# A nanobody against a BON domain-containing protein

The target is a BON domain-containing protein from Chloroflexota, and the sequence used here may be just one domain of it.

Target sequence: MIETKTTQSDIDIQAALRQVLTSAEYAPLTHDRRHVEIAVQDGVVTVSGHVKTPQTVLYLRNRAATIPGVKAVQIENLFDDETIRREVGKVIPYGVQVRVEYGTVILTGQIPQDTSVEELVKRVALVPGVHRVITTF

Starting nanobody: QVQLQESGGGLVQAGGSLRLSCAGSGRLSDYAGLAWFRQAPGKEREFVSSIDNIYGITVYRDSVKGRFTIARDNAANAVYLQMNSLKPEDTAVYYCAALGRRSGRAYWGQGTQVTVSS

Co-folded model of the target and the binder:
């Protein structure tokens, strides 16, 4: 009895979170989970990587907070493609189209005559969560 | 710090219905979300359902989907769990939880017993 603790170890927390990632509770995780990484240290859960929507970011943060032994959940390095797409849209010129796949930004369409592709790619790469930029022009 | 109190538990025959209520001492809409968990004797506490306060997304444990409905009532400052088509395996203590917006913590109620007889 005394050796039965009321707190879970970091190993138990990580196992429970892996079950959440693989469960049928939340359908968007079926595809997103392989782009998500989880670390646990002293009851602090860090969720990192990429998902498609901000709803999934919130789901993961909230669900992790309910696991016994969790003291805090950190998500500053968990990004969603919908937010990335909107932020990229603020820094691209008219005529350029954006698709985002788990932090890879794909730029297509036509650029204005005076636009440096190199400077555009650098600008897009500064958007939080962008880890690669691909252009067709 | 919210104080949560569950109510509405009891004894019901299989196939019956119960509605659980959870009242908070503070405004429940100020939290990121609300959830129900349950714990049967000798088992670990398990997730039942949640509703987030930002997008209104509901999530259900697979074994209760279609039978249970989570709903929030801002005017009553309460969250409910409507449980239909109850089965003996639904027998457990049911806990309400509020999910901190910035803290990353969950705040738990005291629990209410649900017993489903065959």
């Amino acid at each position: 009895m005394i050796e039965t603790k009321t707190t879970q170890s970091d190993i138990d927390i990580q196992a429970a979170l892996r079950q959440v990632l693989t469960s049928a509770e939340y359908a968007p995780l079926t595809h997103d989970r392989r782009h998500v990484e989880i670390a646990v240290q002293d009851g602090v859960v860090t969720v990192s990587g990429h998902v498609k929507t901000p709803q999934t970011v919130l789901y993961l943060r909230n669900r992790a907070a309910t696991i016994p032994g969790v003291k805090a959940v950190q998500i500053e390095n968990l990004f969603d493609d919908e937010t990335i797409r909107r932020e990229v849209g603020k820094v691209i010129p008219y005529g350029v189209q954006v698709r985002v796949e788990y932090g890879t930004v794909i730029l297509t369409g036509q650029i204005p005559q005076d636009t440096s592709v190199e400077e555009l790619v650098k600008r897009v790469a500064l958007v939080p969560g962008v880890h690669r930029v691909i252009t067709t022009f | 710090q919210v104080q949560l109190q569950e109510s509405g538990g009891g004894l019901v025959q299989a196939g019956g219905s119960l509605r659980l209520s959870c009242a908070g001492s503070g405004r429940l809409s100020d939290y990121a979300g609300l959830a129900w968990f349950r714990q049967a004797p000798g088992k670990e506490r398990e997730f039942v359902s949640s509703i987030d306060n930002i997008y209104g997304i509901t999530v259900y444990r697979d074994s209760v989907k279609g039978r249970f409905t989570i709903a929030r009532d801002n005017a009553a400052n309460a969250v409910y769990l409507q449980m239909n088509s109850l089965k003996p395996e639904d027998t457990a203590v049911y806990y309400c939880a509020a999910l901190g917006r910035r803290s990353g913590r969950a705040y738990w109620g005291q629990g209410t017993q649900v017993t489903v007889s065959s």

The starting design has no reliably placed position on the target. Every structure and every change in binding described here is a computational prediction, not an observation. Residues are numbered sequentially along each chain, without an antibody numbering scheme. Each candidate is made from the best design so far, called the parent, and compared with it.

## CDR2 and CDR1

The first candidate carries Ile57→Asp in the binder's CDR2. With the parent unplaced, the isoleucine has no contacts that can be trusted. The change is predicted to be damaging. The aspartate version also lacks a dependable pose, so the comparison is uncertain and no contact explains it. Ile57 stays.

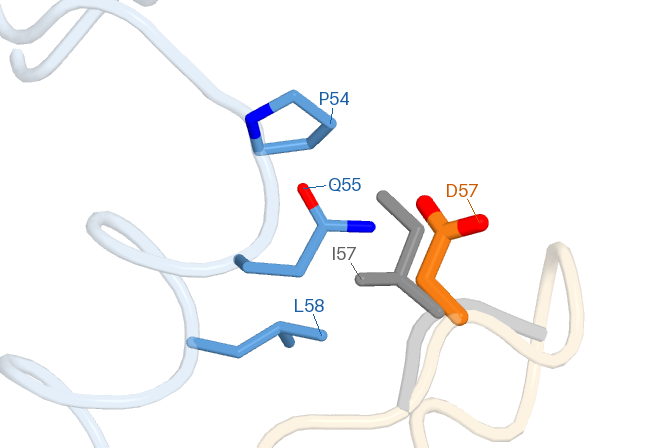
Ile57→Asp near target Pro54, Gln55 and Leu58, with the old binder laid onto the new pose; in the close-ups the old side chain is gray, the new one orange and target residues blue. Dashes in these pictures mark polar contacts in a single prediction; the text counts only contacts that most of the models share.

Next comes Gly33→Ser in CDR1, where the glycine likewise has no known partner. This is predicted to be advantageous. The nanobody now takes a defined position, with Ser33 hydrogen-bonded to Asn62 on a target helix. Glycine has no side chain to offer the asparagine amide, and a small hydroxyl plausibly provides an anchor without needing much room. This candidate becomes the parent.

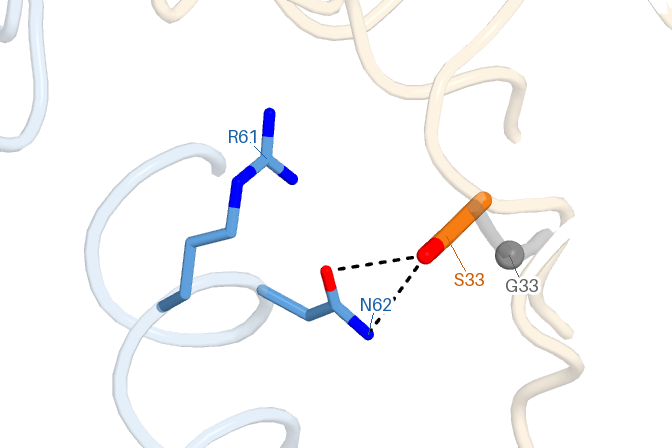
Gly33→Ser with target Arg61 and Asn62.

## Across the CDR loops

One candidate combines Ala32→Val in CDR1, Asp52→Pro in CDR2, and Arg105→Lys and Ala106→Val in CDR3. In the parent, Ala32 grazes target Arg61, Asp52 lies against target Leu58, Arg105 has no lasting partner, and Ala106 rests on target Thr66. Together the changes are predicted to be severely damaging, and the pose becomes unreliable. The branched valines may crowd the helix, or proline may distort CDR2, but no single change can be blamed. None is kept.

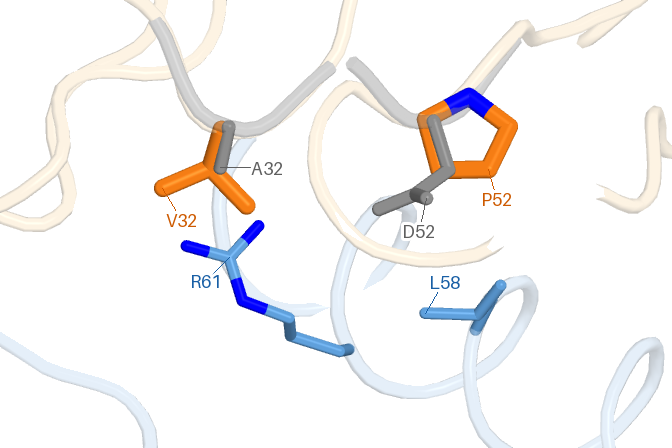
Ala32→Val and Asp52→Pro with target Leu58 and Arg61, the variant laid onto the parent's pose.

## Around target Leu58, Arg61 and Asn62

Ser50→Arg replaces a CDR2 serine that hydrogen-bonds to target Asn62. The prediction is that this is highly damaging. No convincing placement remains. Since even a short serine reaches the helix from here, a long, charged arginine probably has nowhere to fit. The parent stands.

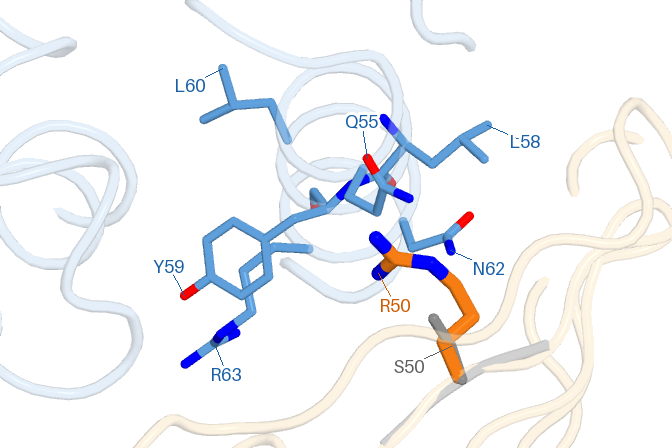
Ser50→Arg among target Gln55, Leu58, Tyr59, Asn62 and Arg63, the variant laid onto the parent's pose.

Ala32→Gly removes the CDR1 methyl group from a residue that only brushes target Arg61. The change is predicted to be advantageous. Gly32 makes the same faint contact, so the contacts do not account for the gain. Extra backbone freedom beside Ser33 is one possible reason. Gly32 is carried forward.

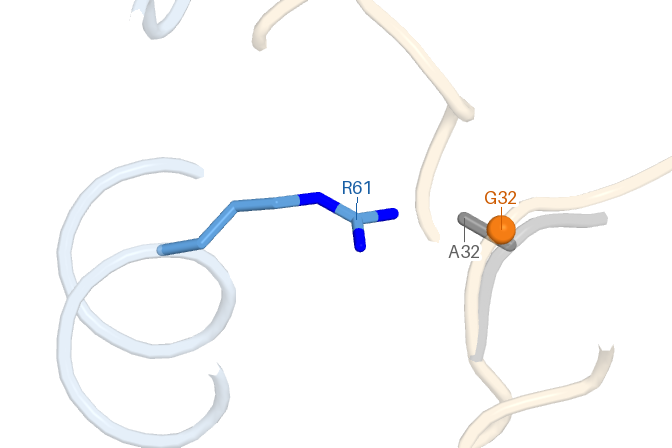
Ala32→Gly beside target Arg61.

Ile57→Gln returns to CDR2, where the isoleucine now sits against target Pro54, Gln55 and Leu58. Glutamine is predicted to be strongly damaging, and the candidate has no trustworthy pose. The proline ring and the leucine form a largely nonpolar patch, which a polar amide probably covers poorly. The earlier aspartate result fits this reading, though it is less certain. Ile57 is retained.

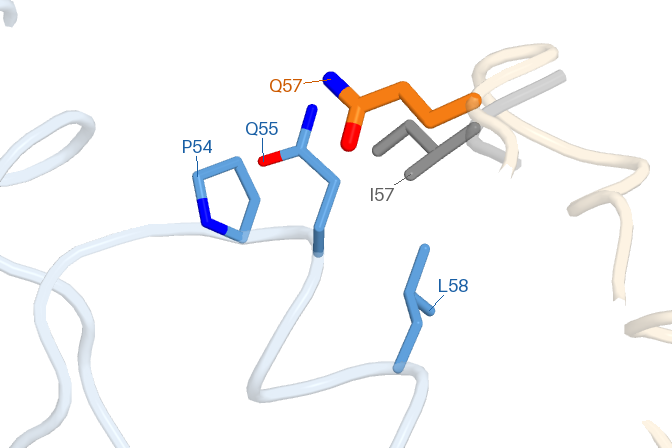
Ile57→Gln with target Pro54, Gln55 and Leu58.

## CDR3 position 102

Arg102→His alters a binder residue that makes only glancing contact with Ala72 and Val73 on a target strand. It is predicted to be tolerated, with essentially no change in binding. The histidine grazes target Arg61 instead. Neither side chain engages the target firmly, which may be why exchanging them matters so little. The parent keeps Arg102.

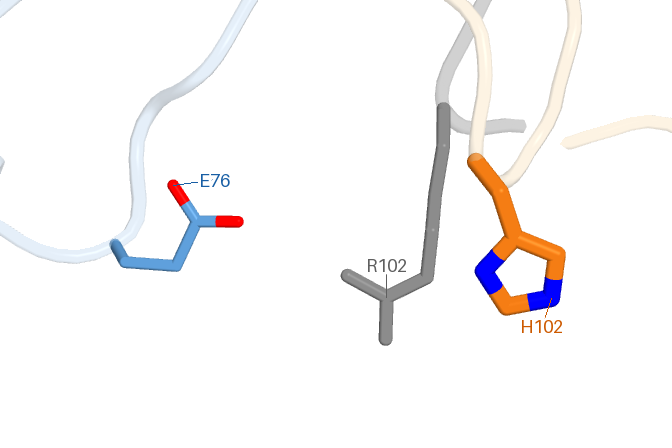
Arg102→His with target Glu76.

## CDR2 position 50

Ser50→Ala takes away the hydroxyl through which this binder residue bonds to target Asn62. The change is predicted to be strongly advantageous. Ala50 nestles against target Leu58 and Asn62, and the surrounding interface adjusts. Binder Phe37 and Phe47 come to rest on target Asn62, and binder Val59 reaches target Leu58. Meanwhile binder Ile57 loses its contact with Leu58, and binder Asp62 stops packing against target Ala27.

A hydrogen bond is not automatically worth keeping, because a buried hydroxyl must first give up its bonds to water. Here a small nonpolar group seems to suit the neighboring leucine better and to let the framework aromatics close in, while binder Ser33 remains as a polar partner for the asparagine. This is the new parent.

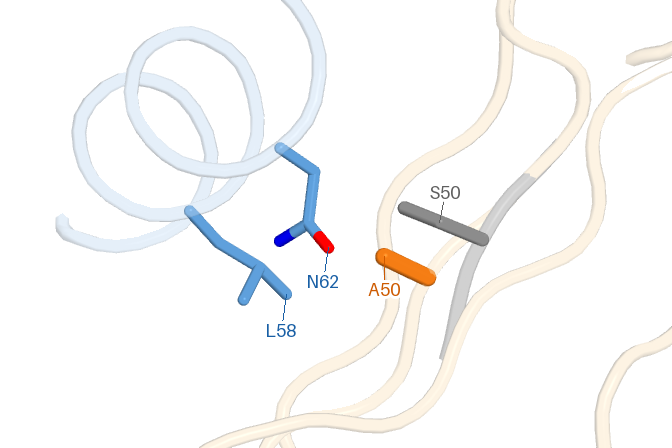
Ser50→Ala with target Leu58 and Asn62.

## CDR3 and the edge of CDR2

Gly100→Ala adds a methyl group to a CDR3 residue whose backbone hydrogen-bonds to target Arg61. The predicted effect is neutral: alanine is tolerated. The bond persists, as a backbone interaction can when the new side chain leaves the loop undisturbed. With nothing gained, the parent is unchanged.

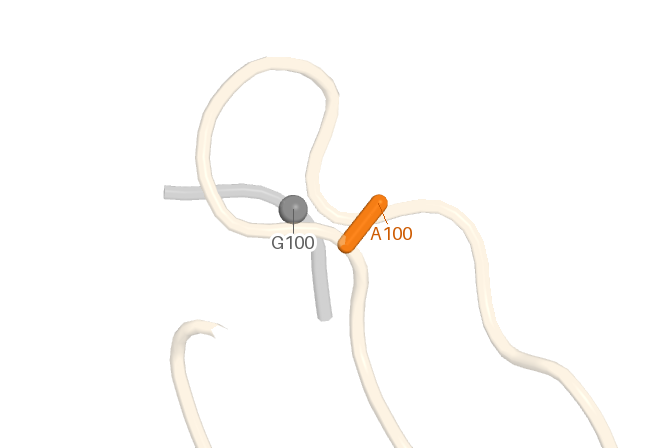
Gly100→Ala, with no target residue close enough to be drawn.

In the next candidate, Ile57→Leu reshapes the CDR2 side chain that now covers target Pro54 and Gln55. Leucine is predicted to be tolerated, leaving binding about level. It keeps those contacts and also reaches target Leu58. Set beside aspartate and glutamine, this suggests that nonpolar character matters more here than the exact branching. The change is not adopted.

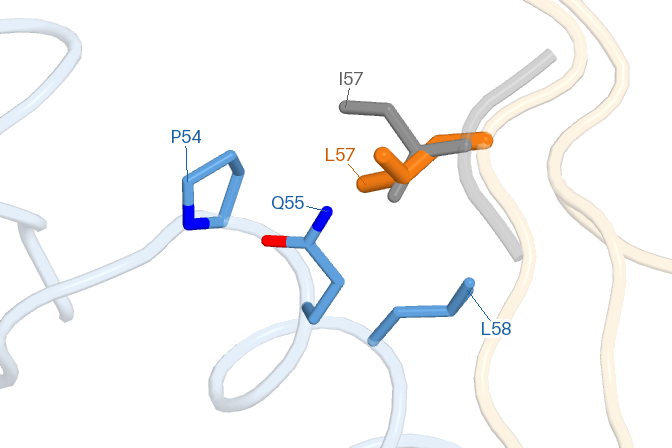
Ile57→Leu with target Pro54, Gln55 and Leu58.

Ser103→Thr enlarges a CDR3 residue that skims target Ala72, Val73 and Gln74. This is predicted to be tolerated, with no clear gain or loss. Threonine touches the same stretch just as lightly, so its extra methyl apparently finds little to pack against. Ser103 remains in the parent.

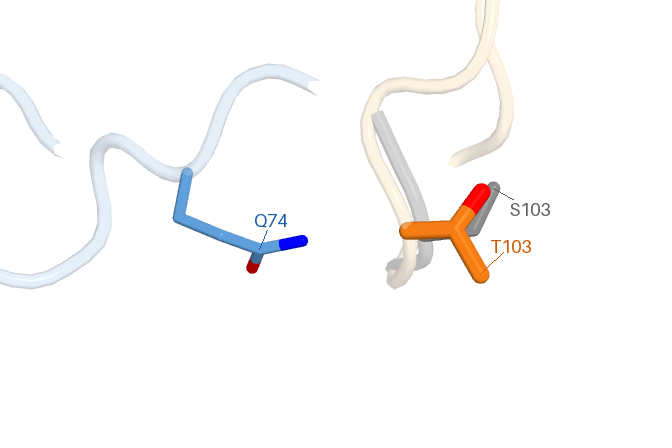
Ser103→Thr beside target Gln74.

## The loops facing the target helix

Ala50→Tyr and Ile51→Phe in CDR2 arrive together with Leu99→Asp and Gly100→Thr in CDR3. In the parent, Ala50 contacts target Leu58 and Asn62, and Ile51 just reaches Leu58. Leu99 lies across target Arg61, Asn62 and Ala65, while the Gly100 backbone bonds to that arginine. The combination is predicted to be very damaging, and the model can no longer place the binder with confidence. Tyrosine probably overfills position 50, as arginine appeared to, and aspartate puts a charge where leucine supplied nonpolar packing. These effects cannot be separated, and the whole set is dropped.

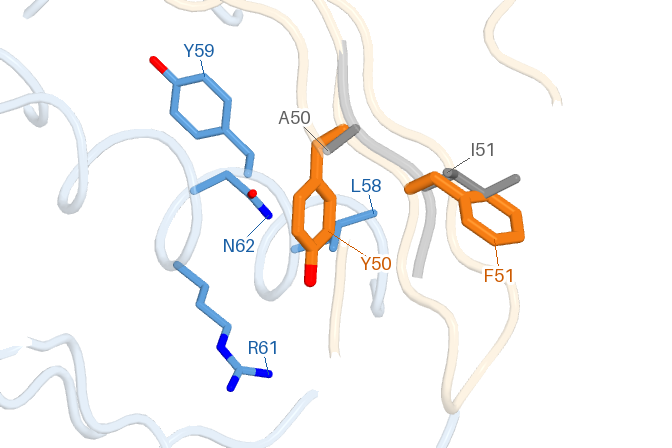
Ala50→Tyr and Ile51→Phe with target Leu58, Tyr59, Arg61 and Asn62, the variant laid onto the parent's pose.

Ala106→Met lengthens a CDR3 residue that at this stage only brushes target Ala65. Methionine is predicted to be tolerated, with little net effect. It packs against target Asn62 and Ala65, and binder Asp62 regains target Ala27, but binder Phe47 and Ala50 both lose contact with Asn62. The longer side chain seems to trade existing contacts for new ones. Ala106 stays.

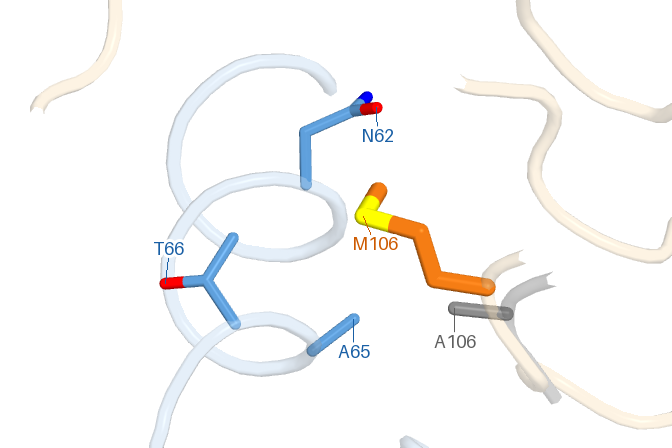
Ala106→Met with target Asn62, Ala65 and Thr66.

## CDR3 positions 100 to 104, with CDR2

This candidate joins Ile54→Ala in CDR2 with Gly100→Ala, Ser103→Thr and Gly104→Ser in CDR3. Beforehand, Ile54 has no persistent target contact and the Gly100 backbone bonds to target Arg61. Ser103 skims target Ala72 through Gln74, and Gly104 forms a backbone-to-backbone hydrogen bond with target Val73. The set is predicted to be advantageous.

The backbone bond to Val73 now comes from Thr103, while Ser104 packs against target Arg61 and Val73. Ala100 loses the bond to the arginine, and Ala54 stays clear of the target. Elsewhere, binder Phe47 gains target Arg63 and binder Ala50 lets go of target Asn62. CDR3 appears to have settled differently along the strand, perhaps helped by replacing flexible glycines. Ala100 and Thr103 were each neutral alone, so the gain may come from Ser104, Ala54 or the combination. All four changes pass to the new parent.

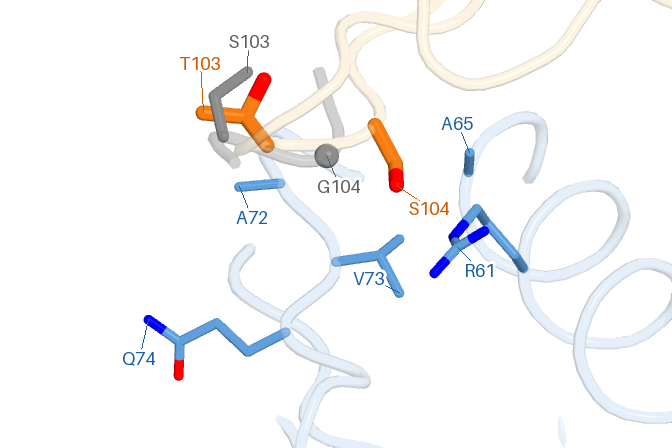
Gly104→Ser and Ser103→Thr with target Arg61, Ala65, Ala72, Val73 and Gln74.

## CDR1 and CDR2 along the helix

Ser33→Ala in CDR1 is combined with Ala50→Ser, Ala54→Leu and Ile57→Leu in CDR2. In the parent, Ser33 bonds to target Asn62, Ala50 rests on target Leu58, Ala54 has no regular partner, and Ile57 covers target Pro54 and Gln55. The result is predicted to be heavily damaging.

Ala33 only grazes target Arg61 and Asn62, and the hydrogen bond to the asparagine now comes from Ser50. Leu54 stays out of contact, and Leu57 lies on target Pro54 and Leu58. Binder Phe47 loses target Asn62, binder Val59 loses target Leu58, and binder Asp62 shifts its packing from target Glu25 to Ala27. Binder Phe37 picks up target Arg63. Leu57 was tolerated alone, whereas serine at 50 was much poorer than alanine in an earlier parent. Moving the hydroxyl from position 33 to 50 is therefore a likely cause, although this candidate does not isolate it. The parent is kept.

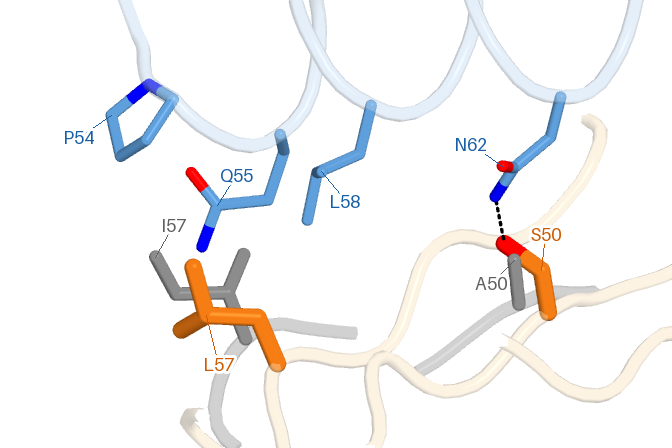
Ile57→Leu and Ala50→Ser with target Pro54, Gln55, Leu58 and Asn62.

## The best design and what the target wants

The best design carries Ala32→Gly, Gly33→Ser, Ser50→Ala, Ile54→Ala, Gly100→Ala, Ser103→Thr and Gly104→Ser. It is predicted to bind far better than the starting nanobody, and its modelled interface is confident.

Final sequence: QVQLQESGGGLVQAGGSLRLSCAGSGRLSDYGSLAWFRQAPGKEREFVSAIDNAYGITVYRDSVKGRFTIARDNAANAVYLQMNSLKPEDTAVYYCAALARRTSRAYWGQGTQVTVSS

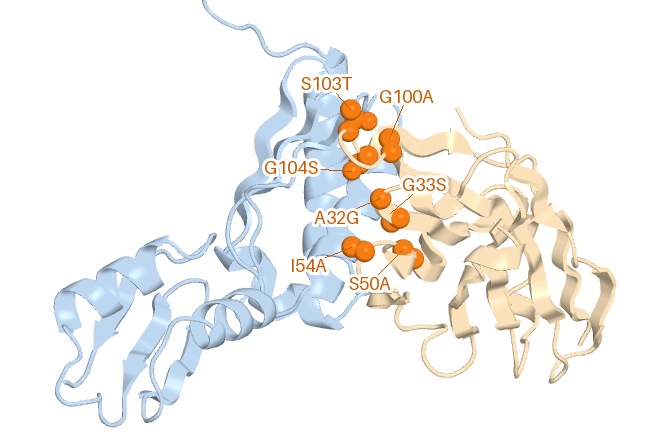
The whole final complex, with the target pale blue, the binder pale orange and side chains that differ from the start shown as orange spheres.

The predictions favor a binder that covers the target's helical face from Pro54 to Thr66, centered on Leu58 and Asn62. The best-supported choices are a small hydrogen-bonding side chain at binder position 33 for Asn62, a small nonpolar one at 50 for Leu58, and isoleucine or leucine at 57 over Pro54 and Gln55. Glycine is preferred to alanine at 32, for reasons the contacts leave open.

Other contacts appear in the model but were never tested singly. Binder Asp52 packs against target Leu58, Val59 spans target Tyr26, Gln55, Leu58 and Tyr59, and Leu99 covers target Arg61, Asn62 and Ala65. Framework aromatics take part too, with binder Phe47 on target Tyr59, Asn62 and Arg63, and binder Phe37 and Trp108 on target Thr66.

Polar interactions hold the edges. Binder Arg61 forms a salt bridge with target Glu25, and binder Asp62 hydrogen-bonds to the target backbone at Glu25 and Ala27. On the other side, CDR3 meets target Val73 through the Thr103 backbone, with the small Ser104 tucked against that valine and target Arg61.

The predictions argue against bulk or a hydroxyl at binder position 50, against polar or charged residues at 57, and against giving up Ser33. The substitutions tried at 102 and 106 bring no net gain. What they favor is close packing over target Leu58, with the hydroxyl for target Asn62 supplied from CDR1.